The chemical problem at this site is how to grip a surface where acidic and basic side chains lie among a few greasy ones, spread over helices and loops. Burying a polar group costs it its water, so a binder has to offer something in return. Our target is a methylated-DNA--[protein]-cysteine S-methyltransferase from Pseudomonadota, and our binder is an antibody Fv.

Here is the target: MTARRSAHRIEENPAIQAIWDVVAQIPAGTVSTYGDVARAAGLPGRARQAGYALKHTPDGLHLPWHRVVGAGGKIVFPPGSSAFREQARRLRAEGVKVENGRVPRSALRLERLRGD

And here is the starting antibody: VH: EVQLQQSGPELVQPGASVKISCKTSGYTFTADLMHWVKQSHGKSLEWIGGIYPYDGKTSYKQSFKDKATLTVDKSSSTAYMELNSLTSEDSAVYYCATQKLNYWGQGTLVTVSA VL: DILLTQSPAILSVSPGERVSFSCRASQSIYRLLHWFQQRINGSPRLLIEYASTLRSGIPSRFSGSGSGTDFTLTINSVESEDIADYYCQQMKSKPLTFGSGTKLEIK

Predicted starting complex, target first:
């Protein structure tokens, strides 16, 4: 009740913080999907909430947001947008190919993201 | 194994500059922000700034913007910090550290002698 | 800048005792707080990330708790190798900041 009715309480929600922790653990050169991030954070089926959490990342927290992609390895930002170019640039810096707005299946690691 | 190997201690005169190196191995240098941290004798740690090696973009604590310059050499996987116009207040141990702050260099002692 | 206030400055305990280190933030930092150990002449060593997540390879006698502004590092049974300075550090806002530290001494 209370968490859904307050923007402050949403930002302090343990679910949001769990998503940040999961994303922080994604290794360089690999990616995970929004759905897999949410599932690893204990929130199966809540891919939109993972997207929300990444949109609200605090200034001092250097999360590897670029390692989170849509289903099938799709970069979800509009092609040609600054966000699209920045994500592709960061992924390429880590040795991940980005072609036709997608990363290859070999970069889509479904490894254990929790506790590692 | 991730390693951050810093250059050796520096004894310098006031007004001089010093350039500290941090050579890295065991991880993808361009993928991780490199932090630089100051620790004066008997005092806490103070964040200086960070640099993304891929594009050289930097951020600095305001008090260090005119004191420190962070650079990288991607071909050698080495980060650098240059400290200019040294005074006794700059005497400290300086560390480089990886983005998650989980790997640290051994520290570089800078002593500014009158 | 987010100020982190650590208390006390010095903790002096006997081996086997439980000890707790306090860190208070000047504003809410959620759970974005790390704890470091620094032995004499050593580099900082990350113990706890995100207030409560124990780093791999750190003994289980270390634990962390708290959120918002008040955080605690606990050693359930202090050992002589735990003699060190302990620092908290926040990851919410730039500039990143550290607490002033708490020195642990063993009687």
């Amino acid at each position: 009740m209370t968490a859904r009715r307050s923007a402050h309480r949403i930002e302090e929600n343990p679910a949001i913080q769990a998503i940040w922790d999961v994303v922080a653990q994604i290794p360089a050169g690999t990616v995970s999907t929004y759905g897999d991030v949410a599932r690893a954070a204990g929130l199966p089926g809540r891919a939109r909430q993972a997207g929300y959490a990444l949109k609200h990342t605090p200034d001092g927290l250097h999360l590897p947001w670029h390692r989170v992609v849509g289903a099938g390895g799709k970069i979800v930002f509009p092609p040609g947008s600054s966000a699209f170019r920045e994500q592709a640039r960061r992924l390429r810096a880590e040795g991940v190919k980005v072609e036709n707005g997608r990363v290859p299946r070999s970069a889509l690691r479904l490894e254990r993201l929790r506790g590692d | 194994e991730v390693q951050l190997q810093q250059s050796g201690p520096e004894l310098v005169q006031p007004g001089a500059s010093v350039k500290i190196s941090c050579k890295t191995s065991g991880y993808t240098f361009t993928a991780d922000l490199m932090h630089w941290v100051k620790q004066s004798h008997g005092k806490s740690l103070e964040w200086i700034g960070g640099i993304y090696p891929y594009d050289g973009k930097t951020s600095y604590k305001q008090s260090f913007k005119d004191k420190a310059t962070l650079t990288v050499d991607k071909s050698s996987s080495t980060a650098y910090m240059e400290l200019n116009s040294l005074t006794s207040e700059d005497s400290a141990v300086y560390y480089c550290a990886t983005q998650k702050l989980n790997y640290w260099g051994q520290g570089t002692l800078v002593t500014v002698s009158a | 800048d987010i100020l982190l206030t650590q208390s006390p400055a010095i903790l002096s305990v006997s081996p086997g005792e439980r000890v707790s280190f306090s860190c208070r933030a000047s504003q809410s930092i959620y759970r974005l707080l790390h704890w470091f150990q620094q032995r004499i002449n050593g580099s900082p060593r990350l113990l706890i990330e995100y207030a409560s997540t124990l780093r791999s390879g750190i003994p289980s006698r270390f634990s962390g708790s708290g959120s918002g502004t008040d955080f605690t590092l606990t050693i359930n049974s202090v050992e002589s190798e735990d003699i060190a300075d302990y620092y908290c550090q926040q990851m919410k806002s730039k500039p990143l900041t550290f607490g002033s530290g708490t020195k642990l001494e063993i009687k």

Every structure and every verdict on binding comes from computation, with no experiment behind it. Numbering runs sequentially along each chain. I label antibody residues heavy or light, so any unlabelled residue belongs to the target. Each mutant is compared with the parent, the best design up to that point.

We begin in CDR-H1 with heavy Thr28 to Ile and heavy Ala31 to Gly. The threonine has no steady contact, while the alanine rests against Glu94. The predicted outcome is a gain in binding, and this mutant becomes the parent. The isoleucine lies against Ala28 and Glu94, the glycine backbone hydrogen-bonds to Arg67, and heavy Asp32 gains a salt bridge to that arginine, though heavy Tyr54 leaves Arg89. Removing a methyl may let the loop settle closer, but we cannot divide the credit between the substitutions.

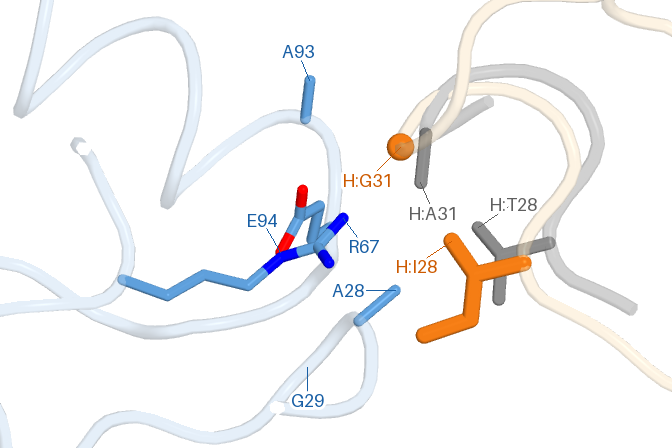
Heavy Thr28 to Ile and heavy Ala31 to Gly near Ala28, Arg67 and Glu94, with old side chains gray, new ones orange and target residues blue. In every panel, a dashed line is a polar contact in that particular model; the discussion ignores those that don't recur across predictions.

Now take that bridging aspartate and make heavy Asp32 to Asn. Were the binder to accept this, the expected result would be a loss of binding, so the parent stands. Asparagine only grazes Ala28 and Arg67, and heavy Lys100 loses a hydrogen bond to Gln25. Since the amide keeps the shape of the acid, the charge is probably what matters.

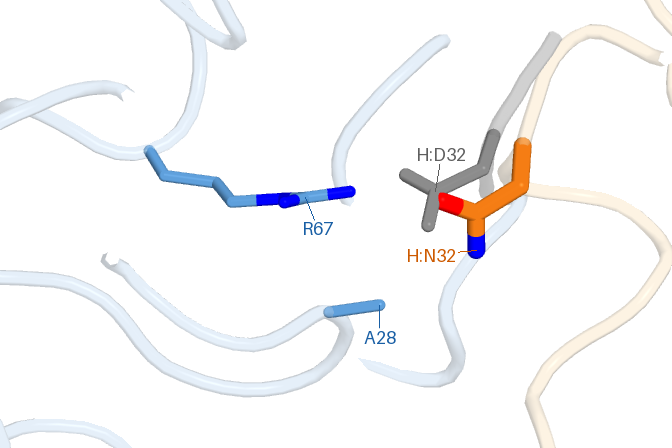
Heavy Asp32 to Asn beside Ala28 and Arg67.

Next door, heavy Leu33 leans on His62. With heavy Leu33 to Glu, the binder is predicted to fall far below the parent. Glutamate does hydrogen-bond to the histidine, but that seems poor payment for giving up nonpolar contact and stripping water from a carboxylate.

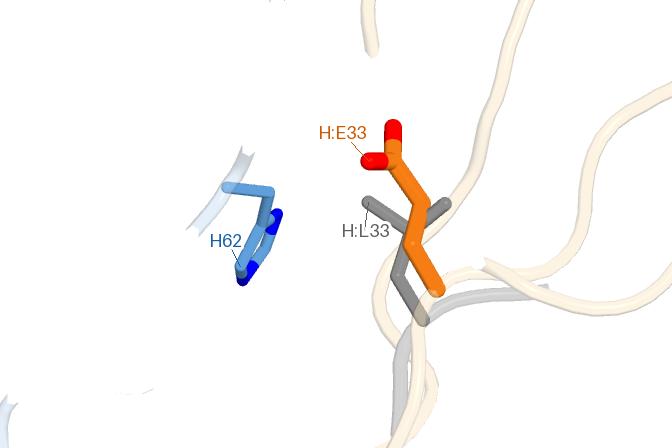
Heavy Leu33 to Glu beside His62.

We pair heavy Ile28 to Ser with light Ser93 to Val, in CDR-L3. The isoleucine covers Ala28 and Glu94, and the serine just brushes Gly60. Our model estimates that binding is greatly diminished. It finds no reliable pose, so we have no new contacts to read. Losing the isoleucine's bulk is plausible as a cause, but the valine could also be responsible.

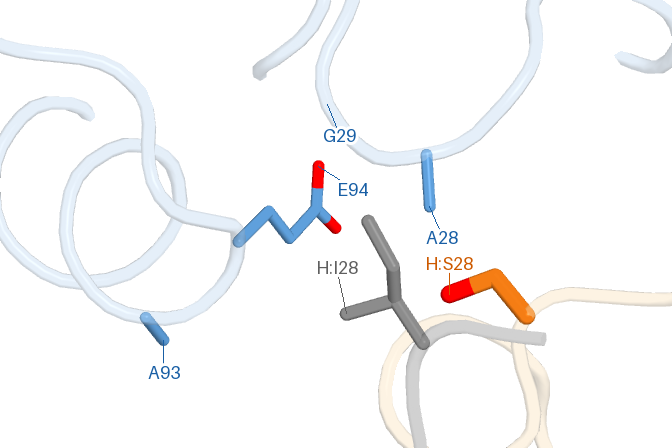
Heavy Ile28 to Ser near Ala28, Gly29, Ala93 and Glu94.

Consider light Tyr30 to Asn, in CDR-L1, with light Lys92 to Arg, in CDR-L3. The tyrosine sits against Glu11, and the lysine's backbone bonds to those of Asp59 and Gly60. The computed outcome is weaker binding. Yet asparagine hydrogen-bonds to the Glu11 backbone, and arginine forms a salt bridge with Glu11 and reaches Pro58. Its backbone keeps the Gly60 bond and drops the Asp59 one, while light Lys94 gains a bond to Asp59. These contacts offer no clear explanation.

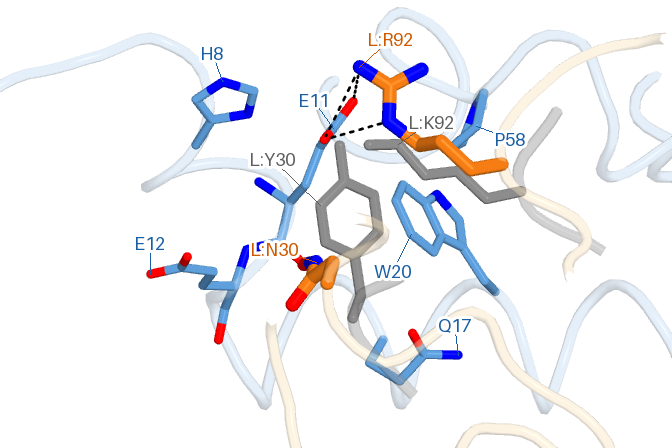
Light Tyr30 to Asn and light Lys92 to Arg around Glu11, Glu12 and Pro58.

The next mutant combines heavy Thr30 to Ile with light Tyr30 to Gly. The threonine hydrogen-bonds to the Ala93 backbone, and the tyrosine still meets Glu11. Taking on both would, by prediction, improve binding, and we carry both forward. Isoleucine nestles against Ala93, while glycine scarcely reaches Glu11 and Gln17. Light Met91 now contacts Leu61, and the light Lys94 backbone bonds to Asp59. Better nonpolar fit or relief of crowding could each contribute.

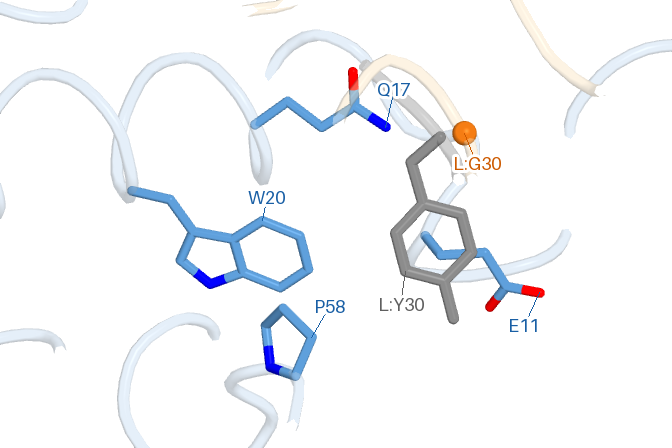
Light Tyr30 to Gly near Glu11, Gln17, Trp20 and Pro58.

Now we make light Arg55 to Ala, in CDR-L2, and light Lys92 to Tyr. The arginine has no lasting contact, and the lysine makes its backbone bonds to Asp59 and Gly60. With these included, the binder is expected to track the parent closely, and we keep the parent. Alanine finds no partner either. Tyrosine hydrogen-bonds to Glu11, lies against Pro58 and retains the Gly60 backbone bond, perhaps making up for the lost one to Asp59.

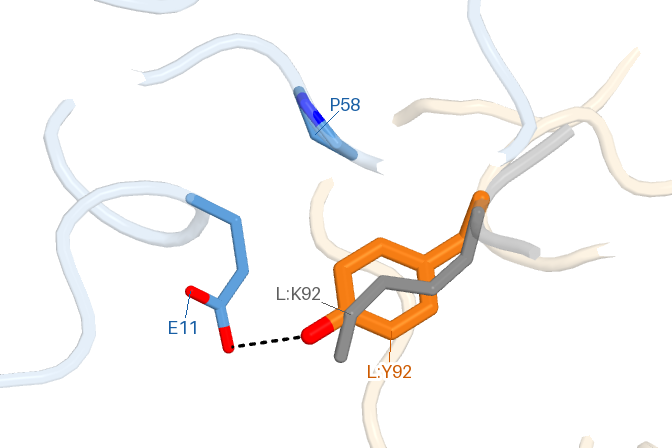
Light Lys92 to Tyr beside Glu11 and Pro58.

Heavy Ile28 to Phe comes together with light Gly30 to Asp. The isoleucine contacts Ala28, and the glycine hovers near Glu11 and Gln17. The model estimates a steep drop in binding, and it cannot place the mutant with confidence. The ring may be too large, or the acid may be repelled by Glu11.

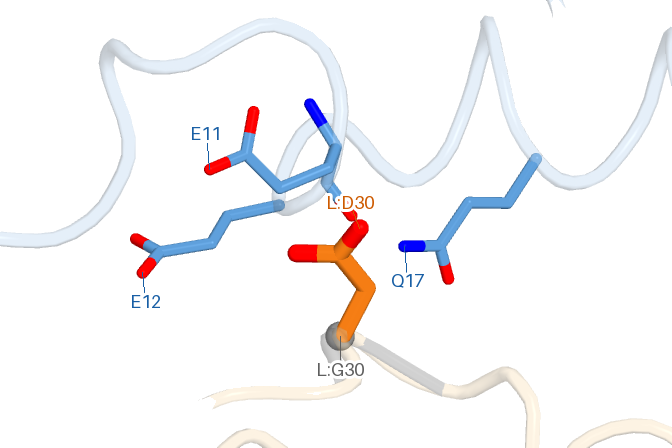
Light Gly30 to Asp near Glu11, Glu12 and Gln17, with the mutant laid onto the parent's pose.

We turn to light Ser56 to Asn and light Lys94 to Asn. The serine skims Asp116, while the lysine lies against Asp59 and bonds to it through the backbone. The predicted outcome is a large loss of binding. Light Asn56 has no steady partner, and light Asn94 trades Asp59 for a hydrogen bond to His62. Heavy Asp55 also comes near the like-charged Glu86. I suspect the departure from Asp59, though this pair cannot establish it.

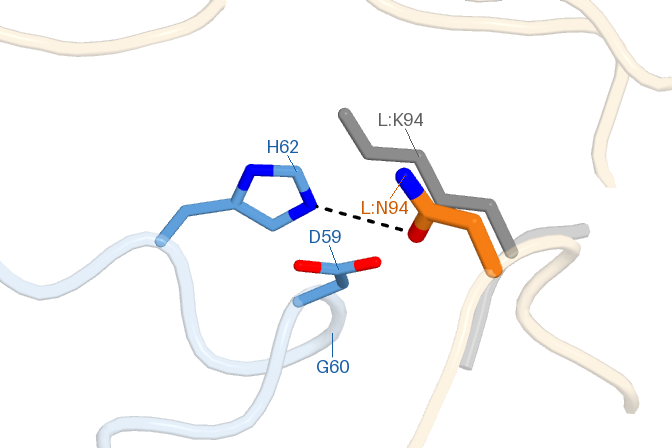
Light Lys94 to Asn near Asp59, Gly60 and His62.

Here is light Lys94 to Tyr alone, replacing the same neighbor of Asp59. Were the binder to adopt it, modelled binding would weaken. The ring settles on Gly60, and the rest of CDR-L3 loosens: light Met91 and light Lys92 lose backbone bonds to Leu61 and Asp59 respectively, and light Leu96 leaves Gly60. The lysine appears to suit this loop better than a ring does.

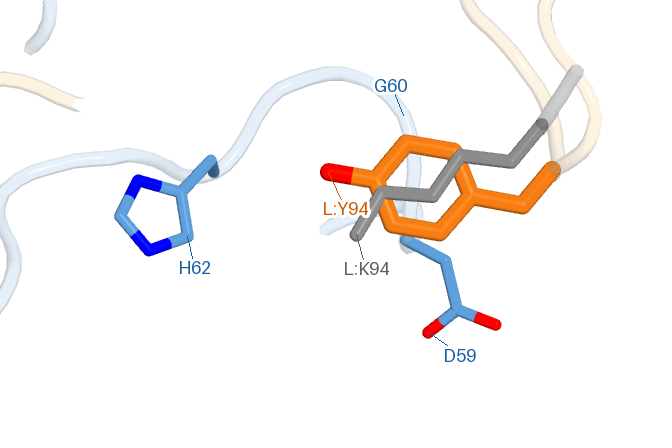
Light Lys94 to Tyr near Asp59, Gly60 and His62.

Light Gly30 to Glu puts a side chain where the parent hardly meets Glu11 and Gln17. As long as it is present, the binder is predicted to underperform the parent. The new glutamate presses against Glu11, and repulsion between the acids is the likely cost.

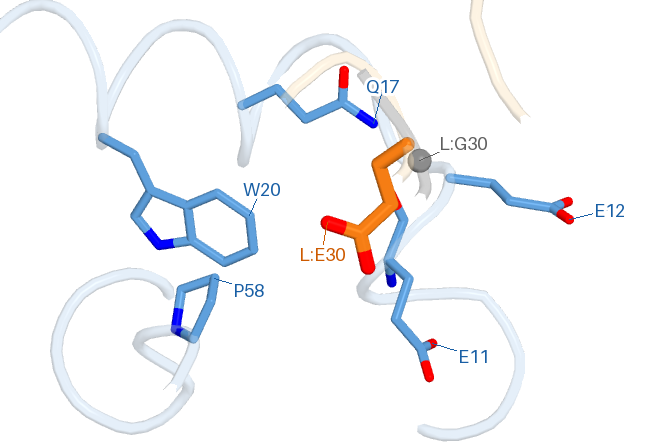
Light Gly30 to Glu near Glu11, Glu12 and Gln17.

Next we combine heavy Ile30 to Phe with light Lys94 to Asn, changing the residues that rest on Ala93 and Asp59. Our model estimates that binding falls sharply. Phenylalanine keeps the Ala93 contact, but asparagine only skirts Asp59, Gly60 and His62. Heavy Asp55 gains a salt bridge to Arg89 while again approaching Glu86. Both mutants carrying light Asn94 fare badly, which points toward it without clearing the phenylalanine.

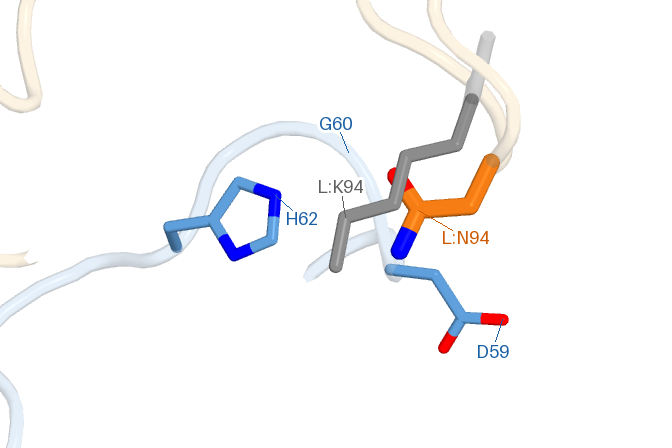
Light Lys94 to Asn, from the mutant that includes heavy Phe30, near Asp59, Gly60 and His62.

Heavy Gly31 to Gln changes the residue whose backbone bonds to Arg67. The computed outcome is a large loss of binding. That bond survives and the glutamine reaches Ala28, but the whole pose shifts. Heavy Ile28 leaves Ala28, heavy Ile30 leaves Ala93, and heavy Tyr54 moves from Arg90 toward Ala28 and Glu94. There seems to be no room for so long a side chain in the parent's arrangement.

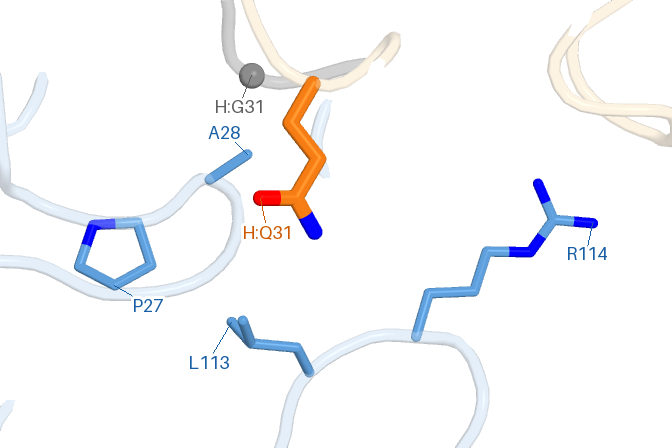
Heavy Gly31 to Gln near Pro27, Ala28, Leu113 and Arg114, with the parent laid onto the mutant's pose.

Light Ser93 to Asn replaces a residue in glancing contact with Asp59 and Gly60. Making this substitution would leave predicted binding essentially unchanged, and the serine stays. Asparagine is just as loosely engaged, so either small polar side chain seems acceptable.

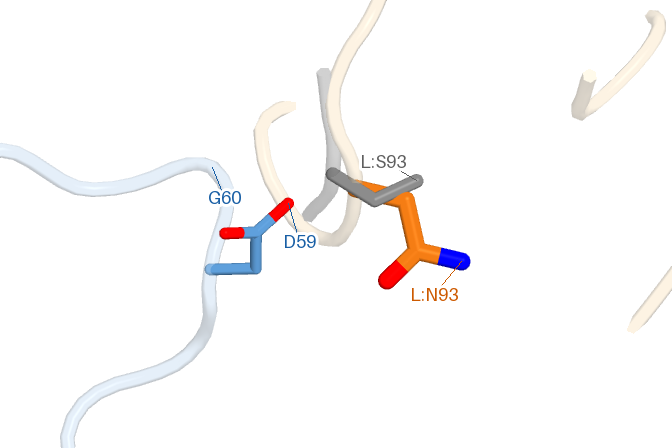
Light Ser93 to Asn beside Asp59 and Gly60.

Light Lys94 to Glu reverses the charge that lies against Asp59. With it, the binder is expected to trail the parent by a wide margin. Glutamate abandons Asp59 and hydrogen-bonds to His62. Neither asparagine, tyrosine nor glutamate preserves the parent's hold on Asp59, which suggests that a long, positive side chain suits this acidic spot.

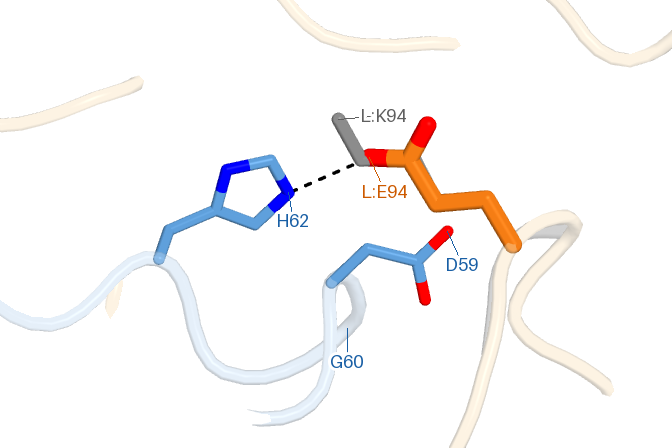
Light Lys94 to Glu near Asp59, Gly60 and His62.

Now heavy Ile28 to Tyr is joined by light Arg31 to Gln. The isoleucine touches Ala28, and the arginine lies along Pro14 and Gln17, hydrogen-bonding to the latter. The model estimates much weaker binding and gives no trustworthy pose. Every mutant that replaces heavy Ile28 has ended this way, but each carries a second substitution, so the blame remains uncertain.

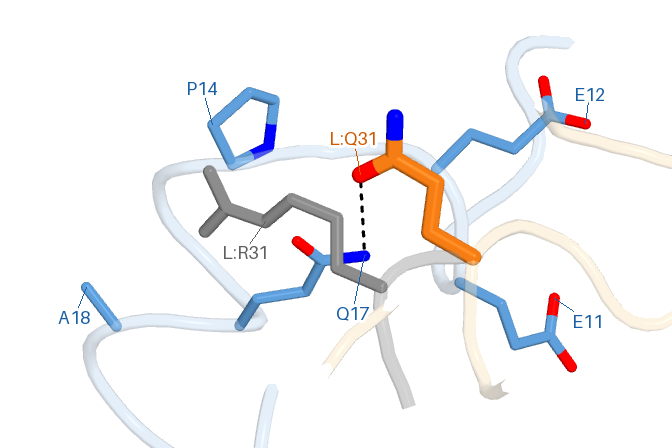
Light Arg31 to Gln near Glu11, Pro14 and Gln17.

In CDR-H3 we make heavy Lys100 to Arg, where the lysine only brushes Ala24 and Gln25. The predicted outcome is a gain in binding, and this mutant becomes the parent. Arginine lies against Gln25 and forms a salt bridge with Asp116. The charge is unchanged, so the benefit probably comes from the reach and broad face of the guanidinium group.

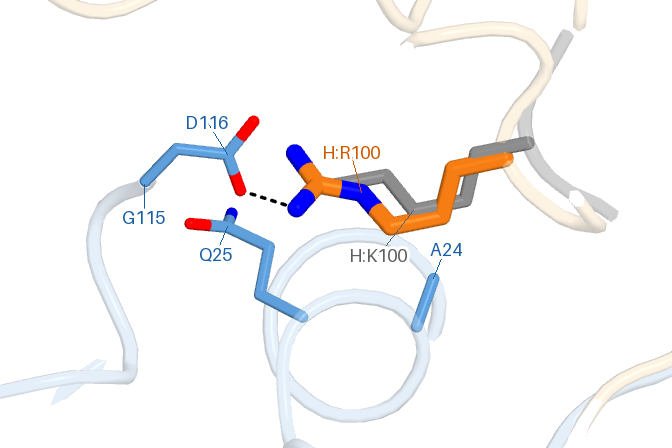
Heavy Lys100 to Arg near Ala24, Gln25 and Asp116.

In CDR-H2, heavy Tyr54 to Glu replaces a ring spread across Arg89, Arg90 and Ala93. Were the binder to take this on, we would expect a loss of binding, so the tyrosine stays. Glutamate forms a salt bridge with Arg89 and still touches Ala93, but gives up Arg90. Heavy Tyr52 moves from His62 to Arg90, and heavy Gln99 loses its bond to the His62 backbone. An ion pair apparently cannot replace the ring's broad contact.

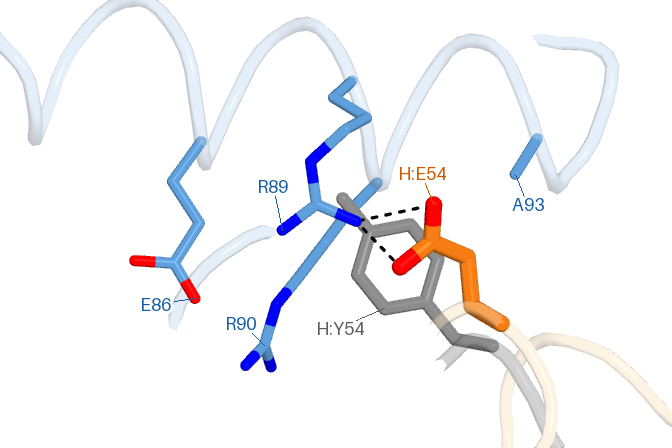
Heavy Tyr54 to Glu near Glu86, Arg89, Arg90 and Ala93.

The best design therefore carries heavy Thr28 to Ile, heavy Thr30 to Ile, heavy Ala31 to Gly, heavy Lys100 to Arg and light Tyr30 to Gly. It is predicted to bind far better than the start, with a confidently modelled interface.

Here is its sequence: VH: EVQLQQSGPELVQPGASVKISCKTSGYIFIGDLMHWVKQSHGKSLEWIGGIYPYDGKTSYKQSFKDKATLTVDKSSSTAYMELNSLTSEDSAVYYCATQRLNYWGQGTLVTVSA VL: DILLTQSPAILSVSPGERVSFSCRASQSIGRLLHWFQQRINGSPRLLIEYASTLRSGIPSRFSGSGSGTDFTLTINSVESEDIADYYCQQMKSKPLTFGSGTKLEIK

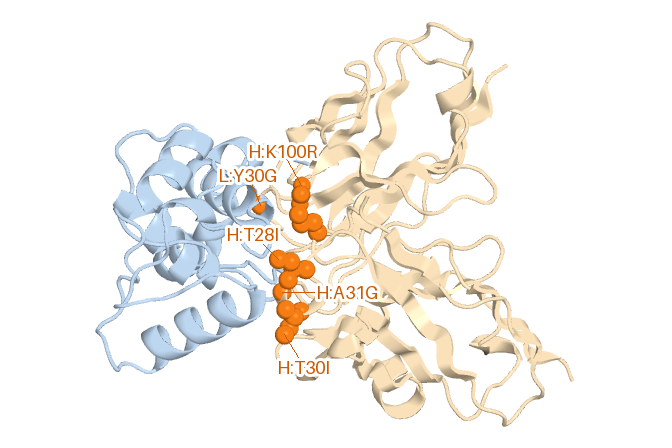
The final complex, with the target pale blue, the binder pale orange and the side chains that differ from the start as orange spheres.

So what does this target want? In CDR-H1, the predictions favor isoleucines at heavy 28 and 30 against Ala28, Glu94 and Ala93, although neither was tested alone. They favor glycine at heavy 31 and aspartate at heavy 32 to hold Arg67, and leucine at heavy 33 on His62. Beyond that loop, they favor tyrosine at heavy 54 across Arg89, Arg90 and Ala93, and arginine at heavy 100 reaching Asp116.

On the light chain, the preferred model has CDR-L3 running backbone to backbone along Asp59, Gly60 and Leu61, with light Lys94 beside Asp59. Light Leu32 and light Tyr50 cover Trp20, and glycine serves at light 30.

The predictions disfavor acids facing Glu11 or Asp59, a long side chain at heavy 31, a neutral amide at heavy 32, and glutamate in place of heavy Leu33 or heavy Tyr54. Several mutants gain a hydrogen bond or salt bridge and still lose predicted binding, so judge each new bond against the contacts it displaces.